Shaping a nanobody against a DUF1987 protein

The surface this nanobody covers is a set of strands and adjoining loops on a DUF1987 domain-containing protein from Bacteroidota. It combines nonpolar side chains with many charged ones.

Target sequence: MSRFHLASTDKTPEVLFDTEKGMLRIEGCSIHENAEGFFRPLIEQAEAYAKQPARITTVWIGLSYFNSSSSKYLLDLLKVMDEIHLSGAGQVEMEWHHASDDLDMEEAGADYRSLLEMPVRLVGDAKA

Starting binder: EVQLVESGGGLVQAGGSLGLSCSASGLTYDAIFMGWYRQAPGKQREFVARITTLGLTEYADTVKGRFTISRDNAKNTVYLQMNSLKPEDTAVYYCSSDGGIDEDYWGQGTLVTVSS

Computed backbone of the complex, before any changes:
């Protein structure tokens, strides 16, 4: 229960949600047509987590690509995390990672940041 | 390979101060959490403090107000300033790093002895 892990597929990202540590990491590509089917269970887990969150929650997002369907559900998920911050139940922060030359993904991160109250850091990966 | 190396341990009188540092190498990305745990002889390892890349901190109740954690992301180094030390703080202090899907990383430990 404390740790939830989904391996990536060609169309869905890798997910790690560690509720004891307060860590939500999403990495890869999100282009599946049924974005609701992918995100709904994760949103439900985040809603349960929000009832008794860790004192610090870190959200780490590193998406190389996502479709418009995913965009909506990702916002829904991030809003659940933002509510933990807004209510004062815990401290929440997000890092939004993108390739340093991917201006579209950087702009997407800035758009999400503008819709959220929790601190968001945009990180351009120079990559090793 | 990932290596965490602690330094700064030693013998100190009760009421004194001591600073620990831990350098991380081999990480493929910044650790989301870096922190300190400690283990006294015959006891389980216990949480002391942790810090995120953005500087959010959490402390064990037993050290709040006496210990301060800080972090230099550019150097992948975490620091623990320990003030008003008590004999109960005697332990091996371990640096930790967490931010991936794999197991947590731990240093070898540095001994802190607080004499009365």
């Amino acid at each position: 229960m404390s740790r939830f892990h989904l391996a990536s597929t060609d169309k869905t990202p890798e997910v790690l949600f560690d509720t004891e540590k307060g860590m939500l990491r999403i990495e890869g590509c999100s282009i599946h047509e049924n974005a609701e089917g992918f995100f709904r269970p994760l949103i439900e887990q985040a809603e349960a987590y929000a009832k008794q969150p860790a004192r610090i929650t870190t959200v780490w997002i590193g998406l190389s690509y996502f479709n418009s369907s995913s965009s909506k559900y990702l916002l829904d998920l991030l809003k659940v995390m933002d509510e933990i911050h807004l209510s004062g139940a815990g401290q929440v922060e997000m890092e939004w990672h993108h390739a340093s030359d991917d201006l579209d993904m950087e702009e997407a991160g800035a758009d999400y940041r503008s819709l959220l109250e929790m601190p968001v850091r945009l990180v351009g990966d120079a990559k090793a | 390979e990932v290596q965490l190396v602690e330094s700064g341990g030693g013998l100190v009188q009760a009421g004194g101060s001591l600073g620990l540092s831990c350098s991380a190498s081999g990480l493929t990305y910044d650790a989301i959490f870096m922190g300190w745990y400690r283990q006294a002889p015959g006891k389980q390892r216990e949480f002391v403090a942790r810090i995120t890349t953005l500087g959010l901190t959490e402390y064990a109740d037993t050290v709040k107000g006496r210990f301060t954690i800080s972090r230099d992301n550019a150097k992948n180094t975490v620091y623990l300033q320990m003030n008003s030390l008590k004999p109960e703080d005697t332990a091996v202090y371990y640096c930790s790093s967490d931010g991936g899907i794999d197991e947590d990383y731990w240093g070898q430990g540095t001994l802190v002895t607080v004499s009365s």

Every structure and outcome here is a computed prediction, not a laboratory measurement. Numbering runs sequentially along each chain, without an antibody scheme. Each round makes two substitutions in the current lead, initially the starting binder, and is judged against it.

In the binder's CDR1, Ile32 rests on target Met23, Thr58 and Trp60, while Thr52 in CDR2 hydrogen-bonds to target Glu93. Do I32H and T52I push predicted affinity up or down? Down. The Trp60 and Glu93 contacts disappear and the binder shifts. Reversing the polarity of both positions probably mismatches them with their partners.

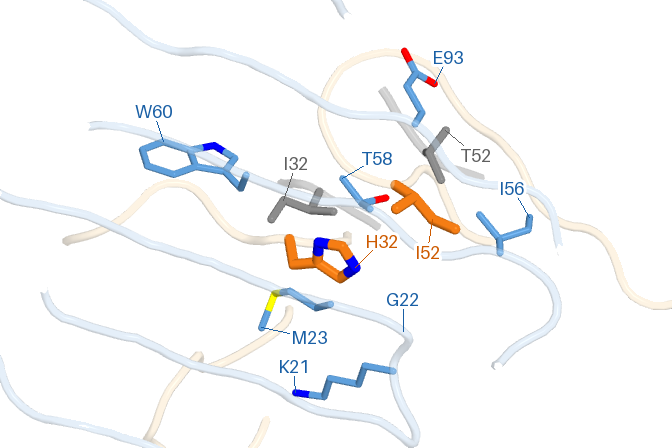
I32H and T52I (old side chains gray, new orange) near target Met23, Thr58, Trp60 and Glu93 (blue). Each close-up shows one of several predicted models, with close polar atoms joined by dashes; the description keeps to bonds found in a majority of the models.

Binder Phe33 lies against target Ile56 and Thr58, and the backbone of CDR3's Gly99 bonds to target Arg25. Is F33Y with G99R a predicted upgrade or downgrade? Neither. Tyr33 adds hydrogen bonds to target Lys21, Gly22 and Thr58, but Arg99 loses the Arg25 bond, so gain and loss may cancel.

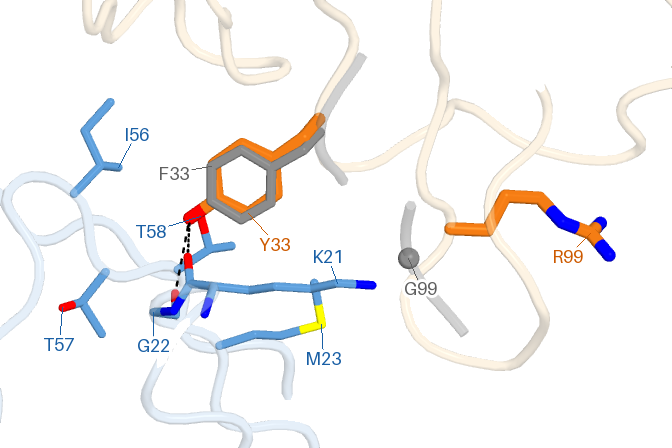
F33Y and G99R, with target Lys21, Gly22, Ile56 and Thr58.

Binder Tyr29 grazes target Arg25, and Asp98 forms a salt bridge with target Lys21. What is the predicted effect of Y29W and D98G on binding? Neutral. Neither new residue keeps a steady contact. The bridge may be dispensable because binder Asp104 also pairs with that lysine.

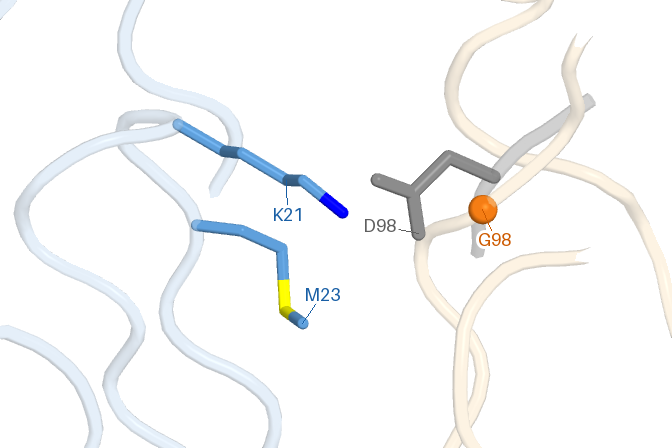
D98G beside target Lys21 and Met23.

Binder Leu54 leans on target Glu93 and Arg121, while Gly100 hardly reaches the target. Are L54W and G100V predicted to strengthen binding? No, it appears comparable. Trp54 bonds to target Glu95 and Val100 meets target Arg25 and Trp60, but neighboring binder residues lose hydrogen bonds, perhaps offsetting these gains.

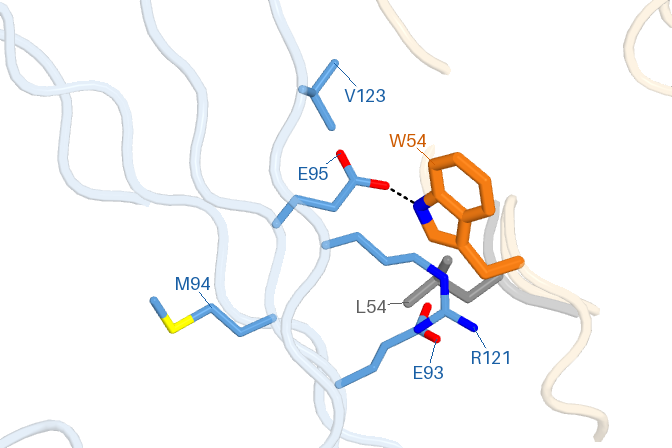
L54W near target Glu93, Glu95 and Arg121.

Binder Arg50 bonds to the backbone of target Lys21, whose charge pairs with binder Asp98. Which way do R50P and D98S move predicted affinity? Sharply down. No reliable binding pose emerges, so contacts cannot explain the drop. Proline cannot replace arginine's hydrogen bond and might also distort the binder.

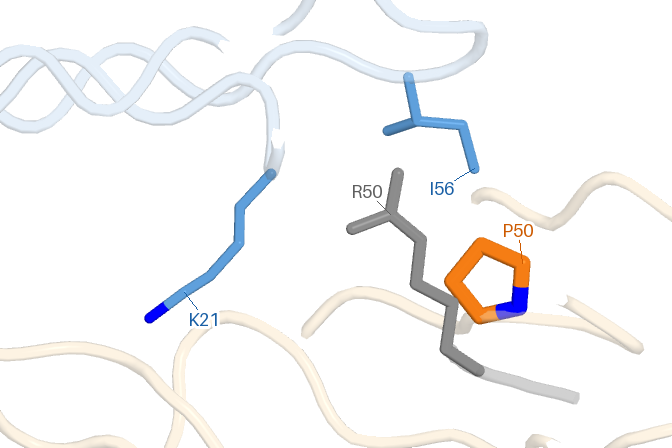
R50P with target Lys21 and Ile56.

Y29S and L54Q replace the tyrosine skimming target Arg25 and the leucine against target Glu93 and Arg121. Is that an upgrade or a downgrade? A predicted upgrade, and this becomes the current lead. Gln54 keeps the packing and adds a bond to the target's Met94 backbone, while Ser29 makes no lasting contact. An amide plausibly suits this polar patch, though either substitution could contribute.

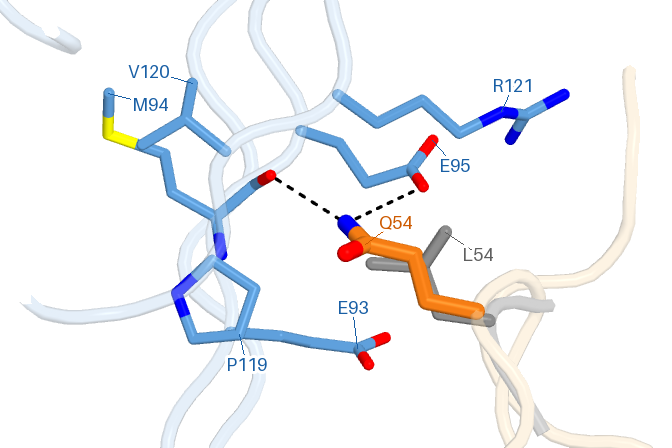
L54Q near target Glu93, Met94 and Arg121.

Binder Arg50 and Gly99 hydrogen-bond to target Lys21 and Arg25, respectively. How do R50S and G99E affect modelled binding? Very negatively. Both bonds vanish, along with some packing elsewhere. Serine is probably too short to span the gap that arginine crosses.

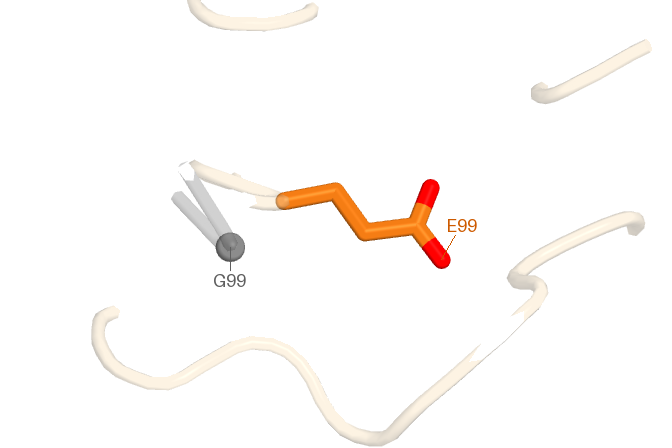
G99E, with no target residue close enough to draw.

R50P and D98S return, now in the current lead, again replacing two partners of target Lys21. Is stronger binding predicted? No, it appears far weaker. Both new residues only brush the target, although binder Glu58 gains a salt bridge to target Arg55. Since removing Asp98 was tolerated earlier, suspicion falls mainly on R50P.

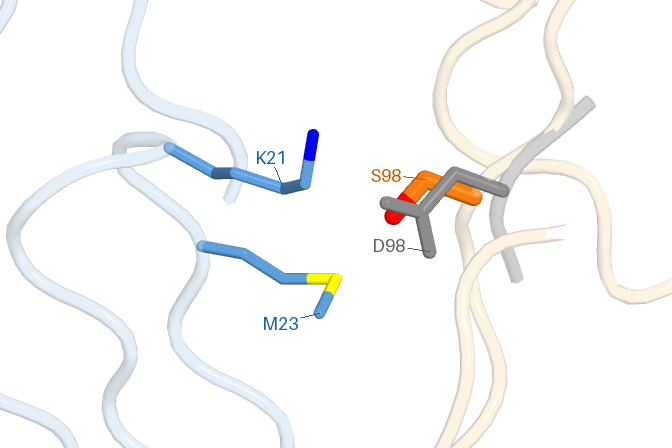
D98S beside target Lys21 and Met23.

Binder Thr53 bonds to target Glu95, and Tyr59 grazes target Arg55. Would you expect T53E and Y59F to raise or lower affinity? Neither, the prediction suggests. Phe59 has no steady contact. Glu53 bonds to target Trp60 and pairs with target Arg121, but repulsion from nearby Glu95 may cancel the benefit.

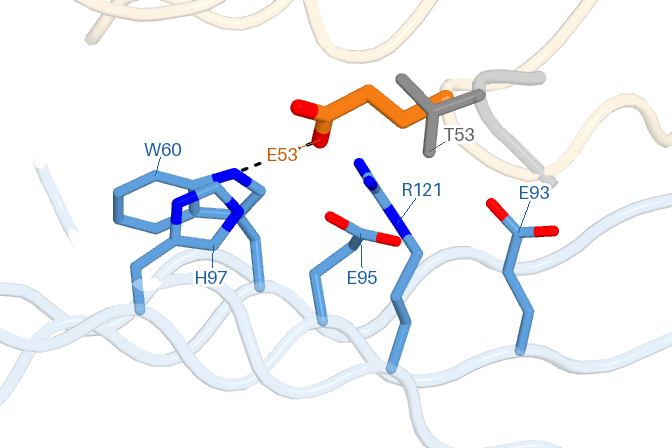
T53E among target Trp60, Glu95 and Arg121.

Binder Gln54 bonds to the target's Met94 backbone, and Ile101 covers target His5, Glu14 and Leu16. Is Q54H with I101A a step forward or back? A step back in predicted binding. His54 bonds to target Glu95 and Arg121 instead, while Ala101 trades its packing for a backbone bond to target Arg3. The new bonds may not repay the lost nonpolar cover.

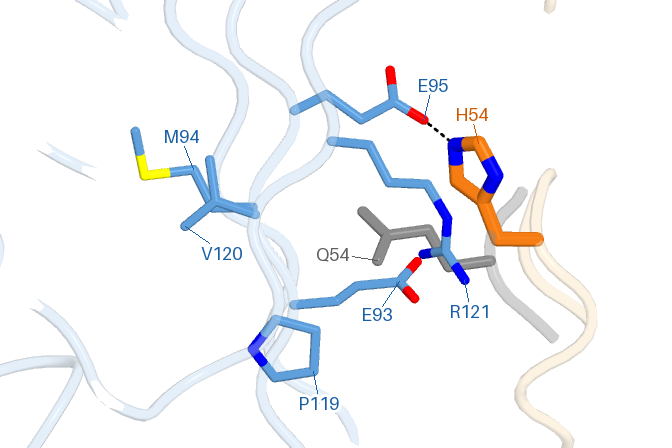
Q54H near target Met94, Glu95 and Arg121.

R50I and G99F put hydrophobic residues at the positions bonding to target Lys21 and Arg25. What is the computed effect on binding? Strongly negative. Phe99 preserves the backbone bond, whereas Ile50 loses touch with the target, making the missing arginine the likelier cause.

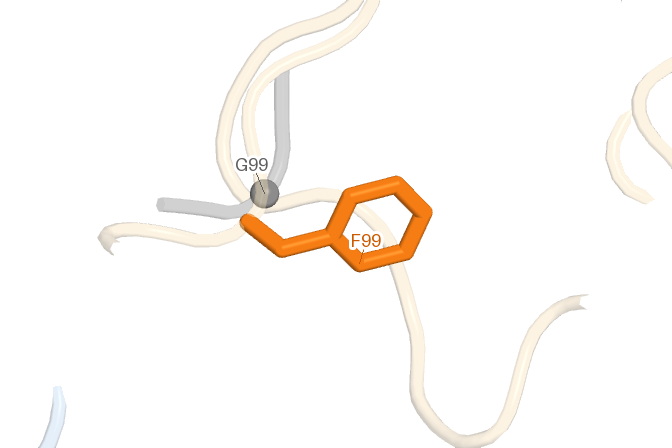
G99F, with no target residue within drawing range.

Binder Phe33 sits against target Met23 and Ile56, and Glu58 against target Arg55 and Ile56. Is the F33Y and E58D variant predicted to bind more strongly? Yes, and it becomes the current lead. Tyr33 retains the ring packing and hydrogen-bonds to target Gly22 and Thr58, while Asp58 forms a salt bridge with target Arg55. Both plausibly help, although F33Y brought no net gain alongside G99R.

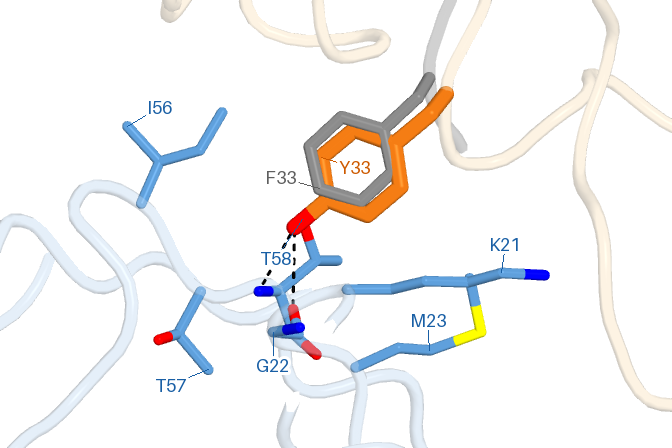
F33Y near target Gly22, Met23, Ile56 and Thr58.

Binder Arg50 now touches target Ile56 as well as Lys21, and Gly99 still bonds to target Arg25. Do R50F and G99D send expected affinity up or down? Far down. Phe50 still meets Ile56, but both positions lose their hydrogen bonds, suggesting that bulk alone cannot stand in for arginine.

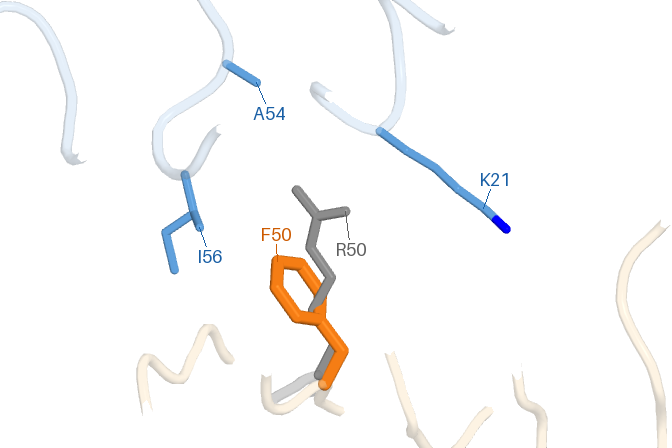
R50F with target Lys21, Ala54 and Ile56.

Binder Tyr33 engages target Gly22, Met23, Ile56 and Thr58, while Asp98 pairs with target Lys21. Do Y33E and D98R upgrade or downgrade modelled binding? They downgrade it greatly. Glu33 makes no stable contact, and Arg98 brings positive charge beside Lys21. Lost ring packing and charge repulsion may both matter.

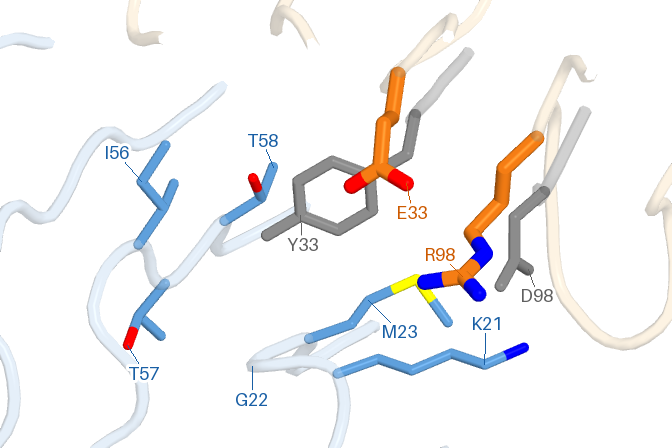
Y33E and D98R, with target Lys21, Met23, Ile56 and Thr58.

Binder Thr53 bonds to target Glu95 and Arg121, while Glu103 has no regular partner. What is the predicted effect of T53M and E103D? Positive, and both carry forward into the current lead. Met53 only skims the target and Asp103 stays unengaged, so their own contacts do not explain it. Elsewhere, binder Ser29 gains bonds to target Trp60 and Asp125, and binder Asp30 to target Arg25, hinting that CDR1 settles more closely.

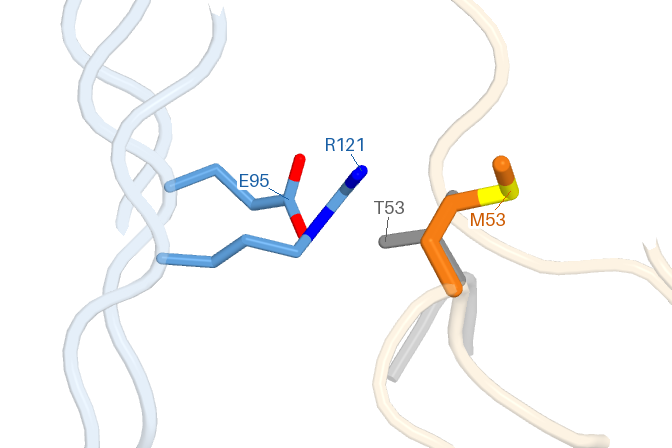
T53M beside target Glu95 and Arg121.

Binder Tyr33 and Arg50 both touch target Ile56 and bond to the target's backbone. Are Y33P and R50E predicted to tighten binding? No, it appears much weaker. Both positions disengage, and the recent CDR1 bonds disappear. Neither replacement has a side-chain hydrogen-bond donor, which probably contributes.

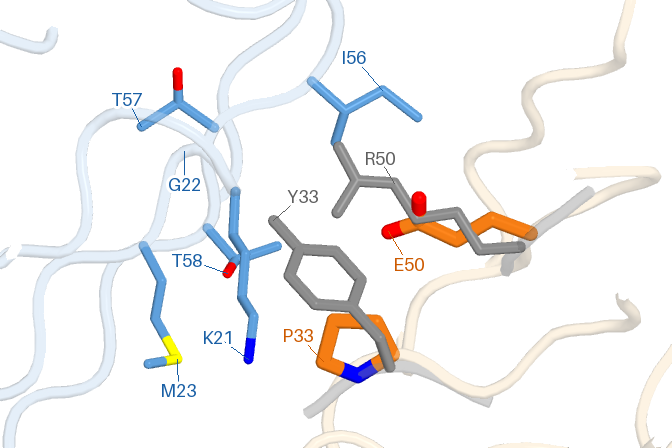
Y33P and R50E, with target Lys21, Gly22, Ile56 and Thr58.

Binder Gln54 bonds to target Met94 and Glu95, and Asp104 pairs with target Lys21. Where do Q54S and D104W take predicted affinity? Steeply down. Ser54 bonds only to target Glu93, Trp104 touches Lys21 without balancing its charge, and binder Ser29 and Asp30 lose their hydrogen bonds. Shorter reach and the missing salt bridge are plausible causes.

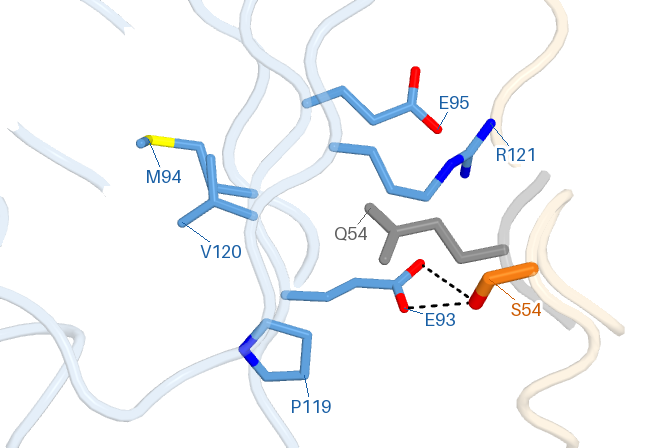
Q54S near target Glu93, Met94 and Glu95.

Binder Asp58 pairs with target Arg55, and Gly99 bonds to target Arg25. Is D58Y with G99H an upgrade or a downgrade? A large predicted downgrade. Tyr58 keeps the packing without the salt bridge, His99 loses the backbone bond, and binder Ser29 and Asp30 lose hydrogen bonds too. Added rings seem a poor exchange for these polar links.

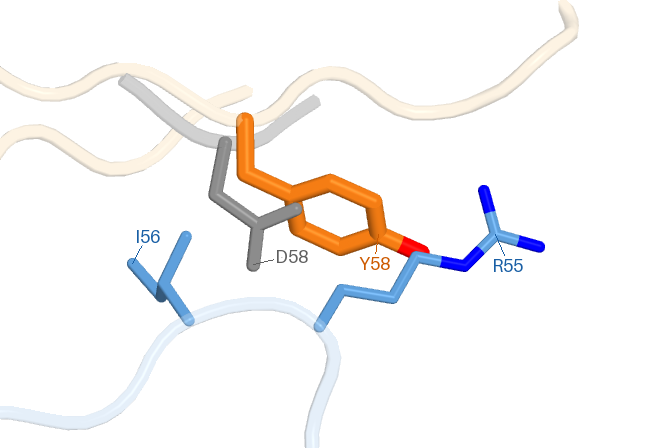
D58Y beside target Arg55 and Ile56.

The best design overall carries Y29S, F33Y, T53M, L54Q, E58D and E103D. It is predicted to bind far better than the starting binder, with a confidently modelled interface.

Final sequence: EVQLVESGGGLVQAGGSLGLSCSASGLTSDAIYMGWYRQAPGKQREFVARITMQGLTDYADTVKGRFTISRDNAKNTVYLQMNSLKPEDTAVYYCSSDGGIDDDYWGQGTLVTVSS

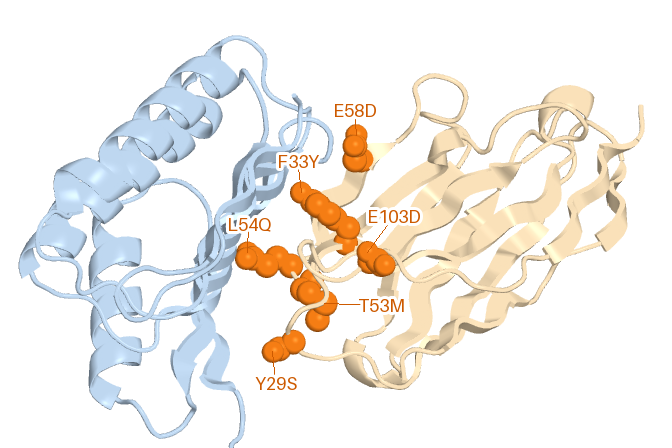
The final complex, with the target pale blue, the binder pale orange and the changed side chains as orange spheres.

The predictions favor a binder that covers target Met23, Ile56 and Trp60 and surrounds that packing with polar links, though paired substitutions leave individual roles inferred. On the binder, Ile32 and Tyr33 supply the cover, with the tyrosine also reaching target backbone, and Ile101 shields target Leu16. Binder Arg50 looks especially worth keeping, since every variant lacking it fares far worse.

Around these, the favored binder has Thr52 bonding to target Glu93, Gln54 reaching target Met94, and acids at 58 and 104 facing target Arg55 and Lys21. It also keeps Ser29, Asp30 and Gly99 hydrogen-bonded to the target. The predictions argue against proline at binder positions 33 or 50, stripping away nonpolar cover, and placing positive charge beside target Lys21.